Mutations in a minibinder directed at a DUF503 domain-containing protein

The target is a DUF503 domain-containing protein from Desulfobotulus.

Target sequence: MKNQRLPKGKGMVCAVGVLVFRIHGCRSLKEKRGAIRPVISKLKNHFNAAIAEVASQDIYQRAEIGFSLVGNETGHVNAMADSLMGMADSFAGVELVDSDFEIFHYSEF

Starting binder sequence: MFRRRRRRDRGGDLEDLIRLLARLLNILSVIAEQADNPQEYLNALAIYQIILSLYRRVARRAGDDDDDDDN

Modelled complex:
């Protein structure tokens, strides 16, 4: 049995979202992977986030990257998500064309 | 962030929330499937469990509202 009881006063806040990139002029899945792997790697290294390509895997010029973040305070998680999206918009070789996320506050029972 | 003012209040809010949560569960399951290491997998799973718990609560409230009242 997992000890599900969190310490008192500890809230759990998470963000889940998607980043949509366009890779201009990309002509192969190998070329797409070369453009997108550094993006995923850099975001993972900078943020404590789970990140993966979640859709459009077979489309050369489009990547949909899902991410998830956790923290214990809403302002912190919101700041991390804003920072993540800002960094995602700064990579050369890809263009961030859309982003969306939701924040959830999960209080213990 | 669930309280957008859409000016349409006829049960759509709860159903919209259910659909959003289901979409987020799908995103999280792909993240977990594609995880590069056990720590990423466990992180995605932890969030998945949180969202699933919320999804079940919202779905039960929708059922209670439908089953209970004036009908």
């Amino acid at each position: 049995m997992k000890n599900q009881r969190l310490p008192k006063g500890k809230g759990m806040v998470c963000a889940v979202g998607v980043l949509v990139f366009r890779i201009h002029g990309c002509r192969s899945l190998k070329e797409k992977r070369g453009a997108i792997r550094p993006v995923i790697s850099k975001l993972k290294n900078h943020f404590n986030a789970a990140i993966a390509e979640v859709a459009s895997q077979d489309i050369y010029q489009r990547a949909e990257i899902g991410f998830s973040l956790v923290g214990n305070e809403t302002g912190h998680v919101n700041a991390m998500a804003d920072s993540l999206m800002g960094m995602a918009d700064s990579f050369a070789g890809v263009e961030l064309v859309d982003s969306d996320f939701e924040i959830f506050h999960y209080s213990e029972f | 962030m669930f309280r957008r003012r859409r000016r349409r209040d006829r049960g759509g809010d709860l159903e919209d929330l259910i659909r959003l949560l289901a979409r987020l569960l799908n995103i999280l399951s792909v993240i977990a499937e594609q995880a590069d290491n056990p720590q990423e997998y466990l992180n995605a799973l932890a969030i998945y469990q949180i969202i699933l718990s919320l999804y079940r609560r919202v779905a039960r409230r929708a059922g209670d509202d439908d089953d209970d009242d004036d009908n």

All structures and binding outcomes reported here are computed predictions, and none comes from an assay.

As long as I47M is included, the binder is predicted to underperform the template, meaning the best design so far, here the starting sequence. I47, in the binder's second helix, packs against the target's strand residues C14, S68 and V70. With methionine there is no reliable bound pose, which suggests that the longer side chain fits this surface poorly.

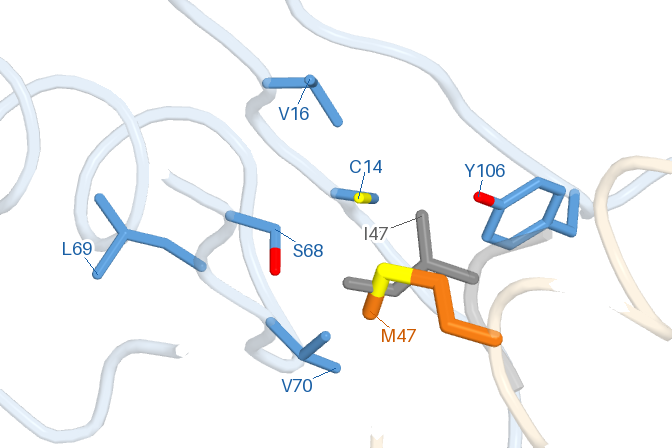
I47M near target C14, S68 and V70, with the old side chain in gray, the new one in orange and target residues in blue. Dashes in these pictures mark polar contacts in a single prediction; the text goes by what most predictions agree on, which may be fewer bonds.

As for F2K, the binder ends up with about the same predicted binding as before. F2, in a binder loop, only grazes target I103, and lysine finds no lasting partner, so little appears to be lost with the ring. The template is unchanged.

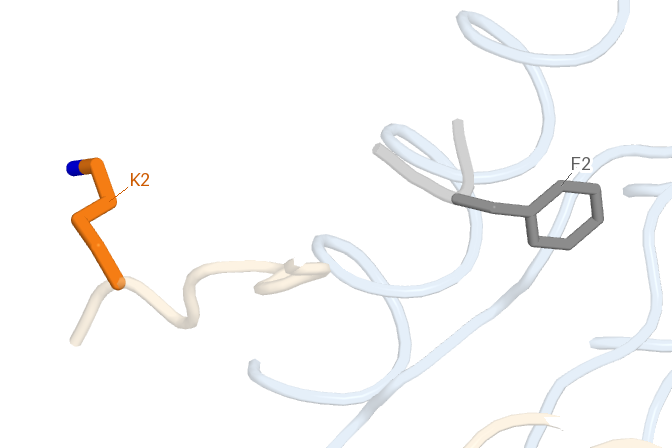
F2K, with the old binder laid onto the new pose and no target residue close enough to be drawn.

Predicted binding after R10G+I51V+S53A is on par with that of the template, which is retained. Binder loop position 10 has no steady contact in either form. In the second helix, V51 packs on target F104 as I51 does, and A53 gives up only a marginal touch on target F109. A smaller branched hydrophobic residue thus seems sufficient at 51.

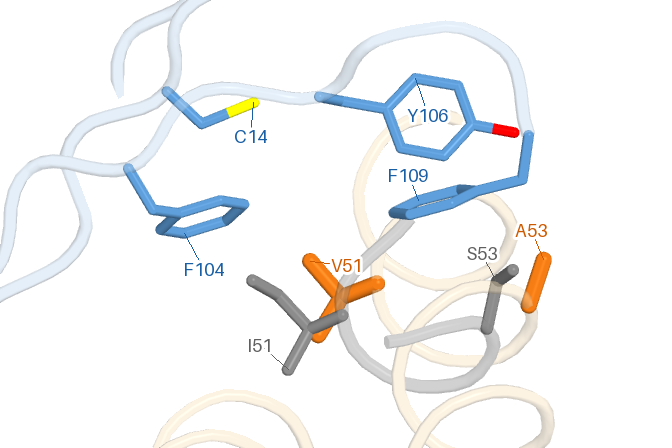
I51V and S53A with target C14, F104, Y106 and F109.

Judged against the template, the A44D mutant's modelled hold on the target is looser. A44, in the second helix, makes no persistent target contact, yet the mutant cannot be placed with confidence. Lost contacts do not explain this, although aspartate's charge or its low helix propensity might.

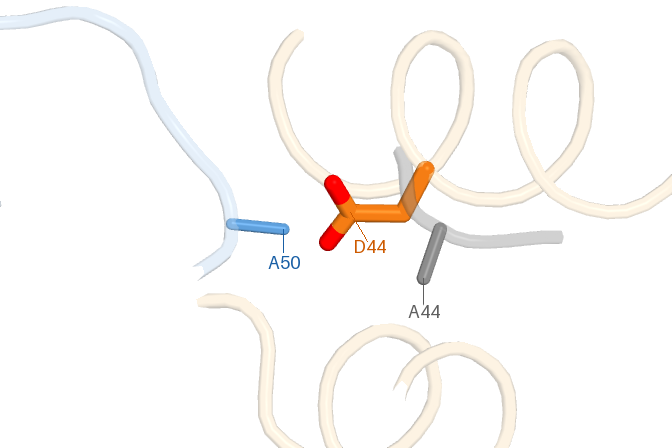
A44D beside target A50.

As long as F2R+E15D is included, the binder is expected to track the template closely. Arginine loses the faint contact of F2 with target I103, and neither acid at position 15, in the first helix, engages the target. Position 2 again appears to matter little, and neither mutation is kept.

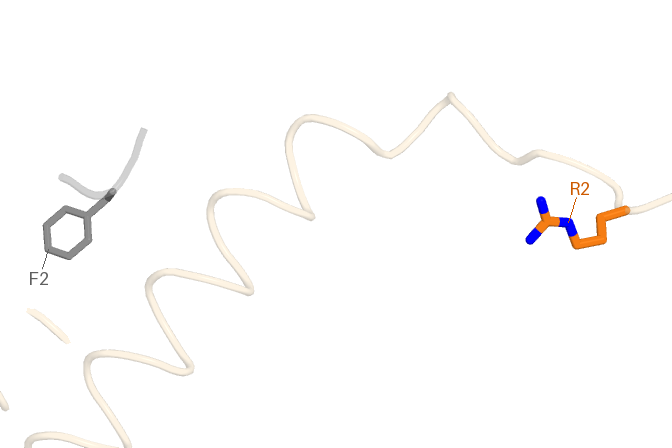
F2R, with the old binder superposed on the new pose and no target residue within drawing range.

As for L24V+R57Y, the binder ends up binding better in the prediction, and this mutant becomes the template. In the first helix, L24 packs on target V16, E102 and F104, whereas valine keeps only the nonpolar partners, V16 and F104. In the second helix, R57 lies against target F109, while tyrosine has no steady contact at this stage. The pose also shifts: binder I27 gains target V16, and binder L54 no longer packs on target F104. The benefit may come from this reseating and cannot be assigned to either mutation alone.

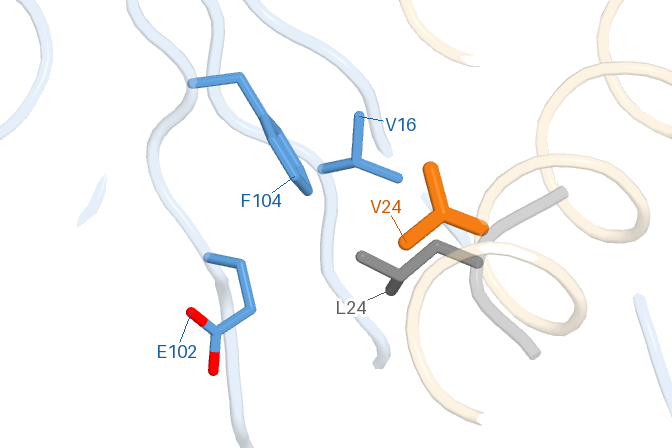
L24V with target V16, E102 and F104.

Computed binding after R23E+L28M+Q34M is far worse than that of the template. In the template's first helix, R23 brushes target V18, L28 packs on target V16, and Q34 hydrogen-bonds to the backbone of target E53. The mutant has no dependable pose. Methionine cannot replace the amide's hydrogen bond, but the charge reversal or the reshaped side chain at 28 could also be responsible.

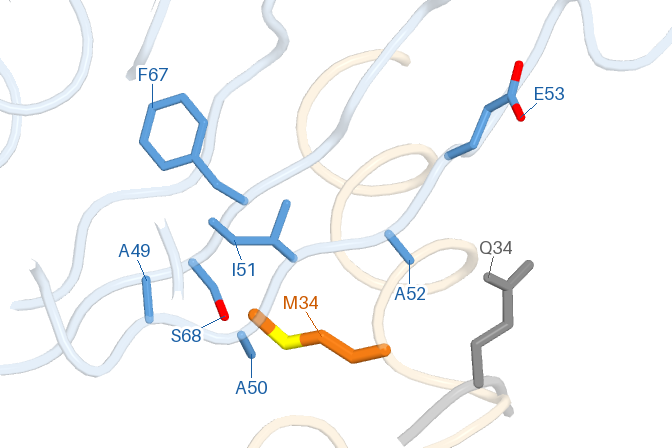
Q34M near target A52 and E53, with the mutant laid onto the earlier design's pose.

Judged against the template, the L28K+I31L mutant's predicted hold is far looser. Binder L28 covers target V16, and I31, a helical turn away, rests on target A50, G66 and F67. After the mutations no convincing complex forms. Burying a lysine against a nonpolar strand is a plausible cause, although this pair does not separate the two changes.

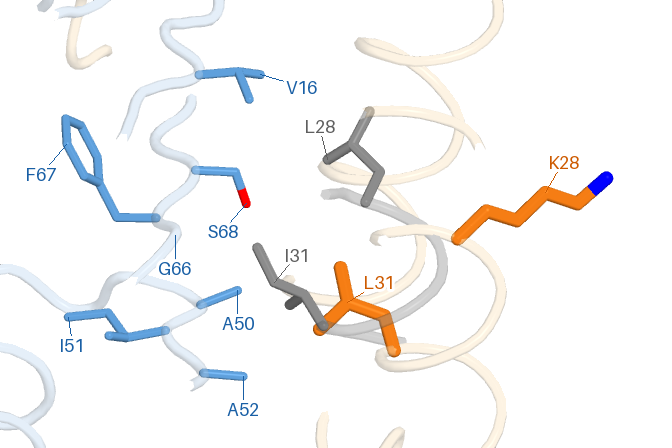
L28K and I31L near target V16, A50, G66 and F67, with the mutant laid onto the earlier design's pose.

As long as I51E+R61H is included, the binder is predicted to fall far short of the template. Binder I51 packs on target F104, while R61, further along the second helix, has no stable partner. The mutant's placement is uncertain, probably because glutamate brings a charge that prefers water up against an aromatic ring.

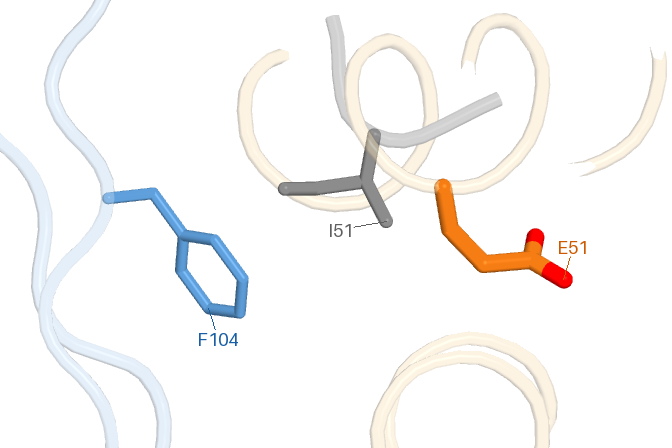
I51E beside target F104, with the mutant superposed on the earlier design's pose.

As for I27R+I50L+I51Y, the binder ends up with far worse modelled binding. Each replaced isoleucine touches the target: I27 at V16 and V18, I50 at M12 and Y106, and I51 at F104. The mutant lacks a credible pose. It brings charge, different branching and extra bulk to a hydrophobic face at once, so the cause remains unresolved.

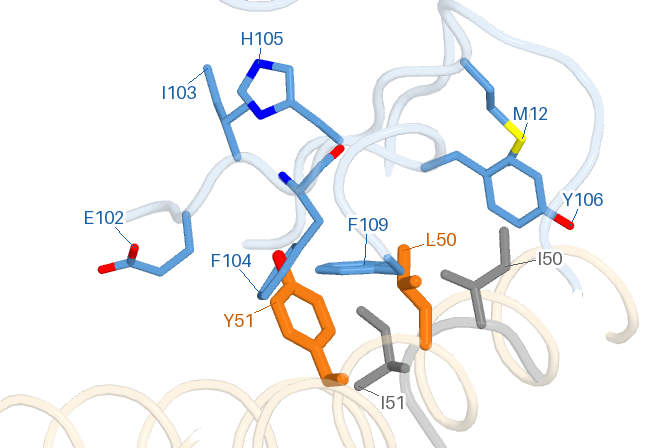
I50L and I51Y near target M12, F104 and Y106, with the mutant laid onto the earlier design's pose.

Binding after L20K is predicted to be worse than that of the template. L20, in the first helix, packs on target E102. Lysine preserves that packing and adds a salt bridge to the same residue, so the contacts alone do not account for the result. An exposed ion pair may be worth less than leucine's hydrophobic surface.

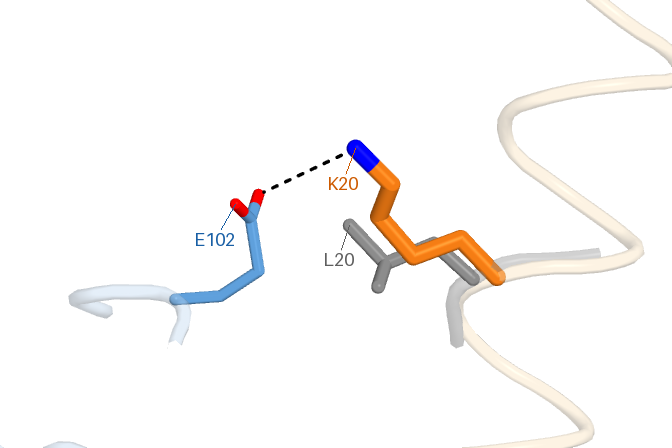
L20K beside target E102.

Judged against the template, the E40S mutant's computed hold is far looser. E40, in the second helix, packs on target K44 and A50, forms a salt bridge with that lysine and hydrogen-bonds to the backbone of target I51. Serine is short and uncharged, and the mutant has no well-defined pose. This single mutation points to E40 as a polar anchor.

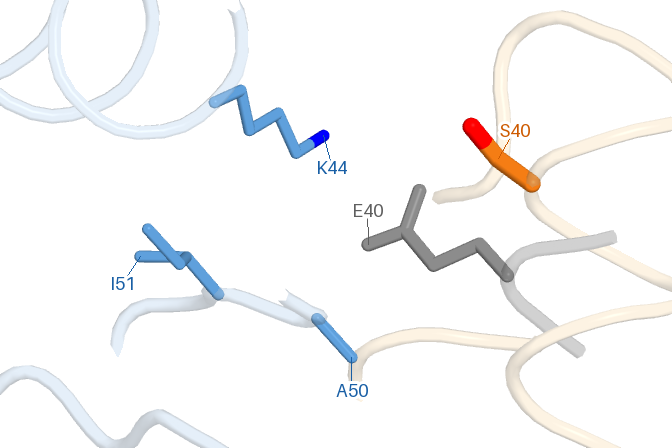
E40S with target K44, A50 and I51.

As long as I47V+I51K is included, the binder is expected to underperform the template by a wide margin. The template sets I47 on target C14 and V70 and I51 on target F104, whereas the mutant cannot be positioned reliably. Lysine is the likelier culprit, since charges of both signs at 51 now accompany large losses, although neither is tested alone.

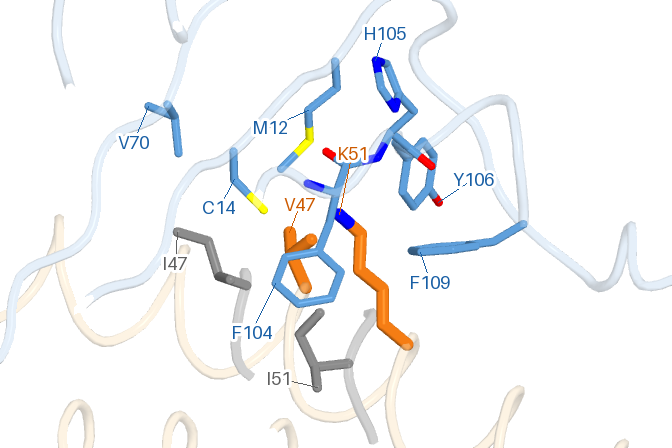
I47V and I51K near target C14, V70 and F104, with the mutant laid onto the earlier design's pose.

As for L21W+Q34H+I50L, the binder ends up binding far worse in the model. Beforehand, L21 in the first helix packs on target F104, Q34 bonds to the backbone of target E53, and I50 meets target M12 and Y106. Afterwards no trustworthy pose remains. Tryptophan may crowd F104, but the other mutations could contribute.

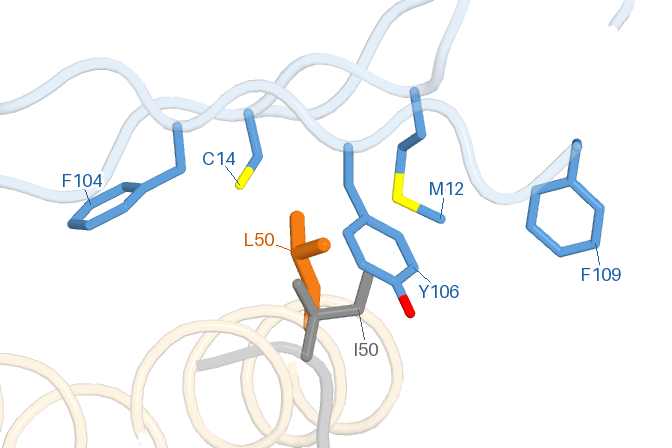
I50L with target M12, C14, F104, Y106 and F109.

Predicted binding after I31L is better than that of the template, and the mutation is carried forward. Leucine keeps the contacts with target A50, G66 and F67 and extends to target I51, A52, V54 and S68. Moving the branch point one carbon outward apparently lets the same volume spread across these strands. This also implicates L28K in the earlier loss with L28K+I31L.

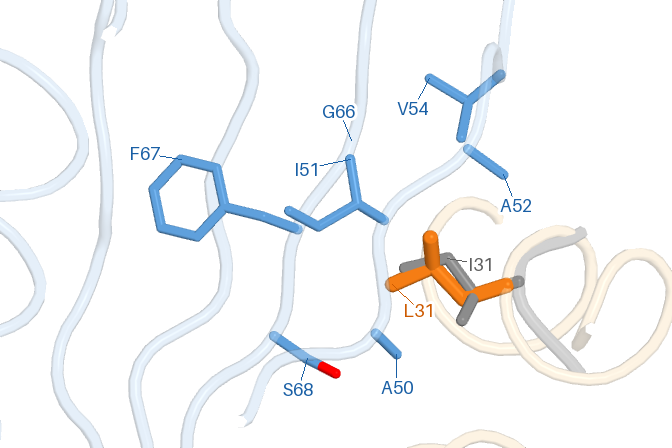
I31L with target A50, I51, A52, V54, G66, F67 and S68.

Judged against the new template, the V24M+L31V+D36Y mutant's predicted hold is far looser. In the template, V24 packs on target V16 and F104, L31 spans its broad strand patch, and loop residue D36 forms a salt bridge with target K44. The mutant yields no secure pose. Greater length at 24, shorter reach at 31 and the missing charge at 36 are all possible causes.

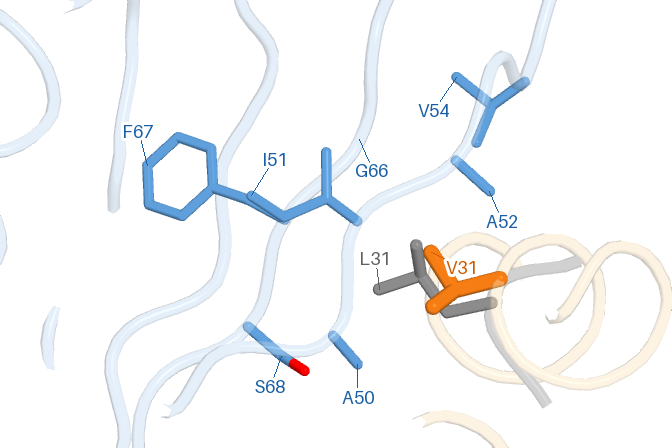
L31V among target A50, I51, A52, V54, G66, F67 and S68.

As long as I47A+I51V+L54Y is included, the binder is predicted to outbind the template by a wide margin, and all three mutations are adopted. A47 keeps target C14 but releases V70, V51 stays on target F104, and Y54 packs against that ring, which L54 only skims. Elsewhere, binder N43 gains a hydrogen bond to the backbone of target N48 and binder I50 gains target V13 and C14, while binder I27 loses target V16 and V18. Smaller side chains may let the second helix settle closer while tyrosine adds aromatic packing, but no single mutation can be credited.

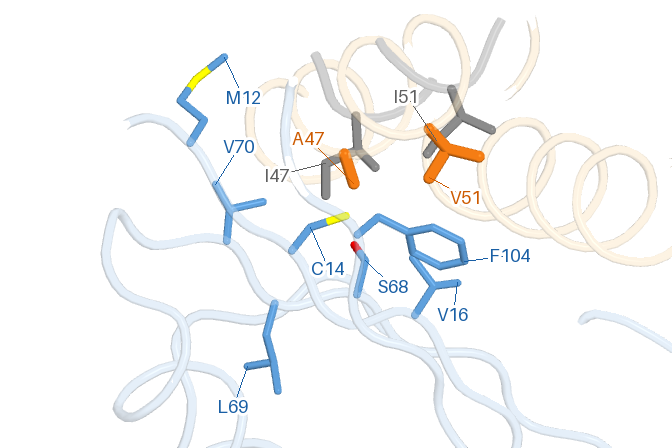
I47A and I51V with target C14, V70, F104 and neighbouring residues.

As for L28Y, the binder ends up with far worse predicted binding than the updated template. Leucine packs on target V16, and tyrosine leaves the complex without a reliable pose. Methionine and lysine here also occur in mutants with large losses, so the site seems to need leucine's shape as well as its hydrophobicity.

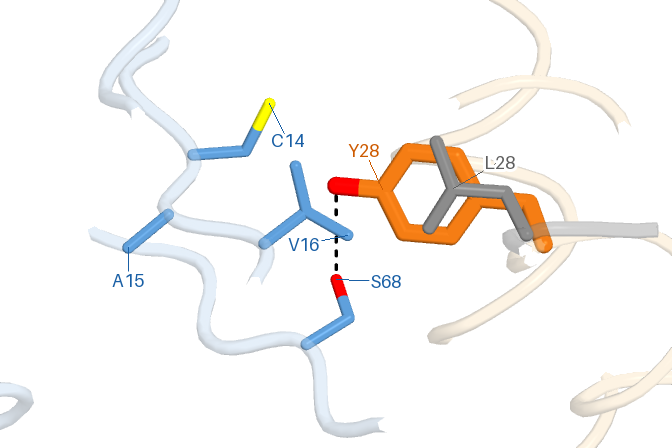
L28Y with target C14, A15, V16 and S68.

Modelled binding after L28F+L31I+Y57R is far worse than that of the template. F28 loses target V16, I31 retains only target A50 and I51, and position 57 moves from target F109 to S107. Binder I27 gains target G66, but binder L21 and V24 both leave target F104, and Q34 leaves target A52. The pattern suggests that the first helix is displaced, perhaps by the ring at 28, although reversing I31L probably also costs something.

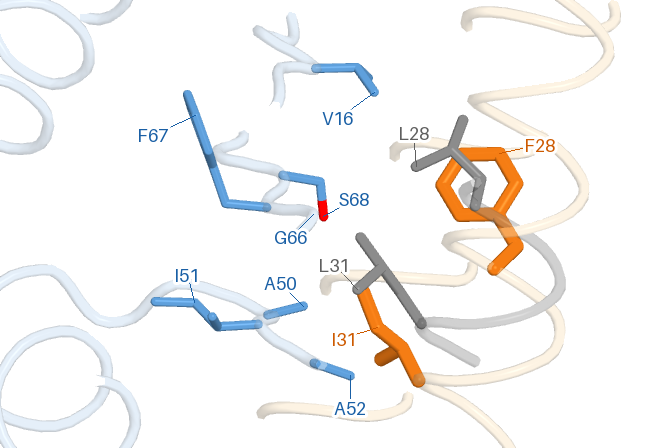
L28F and L31I with target V16, A50, I51, A52, G66, F67 and S68.

The best design overall is L24V+I31L+I47A+I51V+L54Y+R57Y. It is predicted to bind far better than the starting design, and its interface is modelled with confidence.

Final binder sequence: MFRRRRRRDRGGDLEDLIRLLARVLNILSVLAEQADNPQEYLNALAAYQIVLSYYRYVARRAGDDDDDDDN

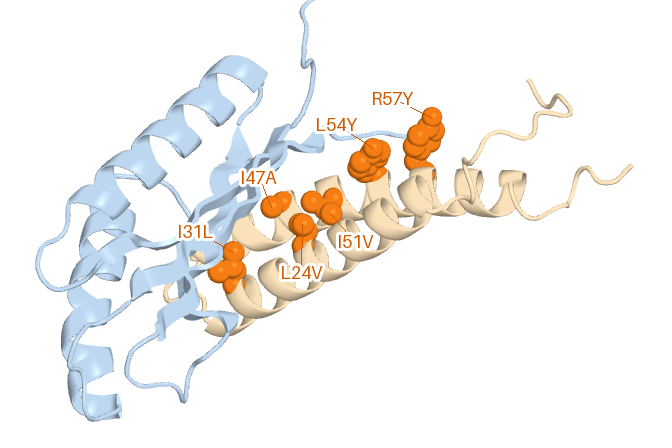
The final complex, with the target in pale blue, the binder in pale orange and side chains that differ from the start as orange spheres.

The predictions favor a binder that lays compact hydrophobic side chains from two helices across the target's strands. On the first helix, the best supported choices are leucine at 28, against target V16, and leucine at 31, over target A50 to A52 and G66 to S68. Leucine is also preferred to lysine at 20. Target F104 is surrounded by binder L21, V24, I50, V51 and Y54, and I50 also reaches target M12 and Y106. On the second helix, alanine at 47, valine at 51 and tyrosine at 54 are favored as a set.

Beside this core, the predictions favor glutamate at 40, which engages target K44 and the backbone of target I51. Binder D36 also pairs with K44, and binder Q39 and N43 hydrogen-bond to target N48, although their separate contributions are untested. The changes to avoid are an aromatic ring at 28, methionine at 47, aspartate at 44, loss of the acid at 40 and, on the evidence of combined mutants, charge at 28 or 51.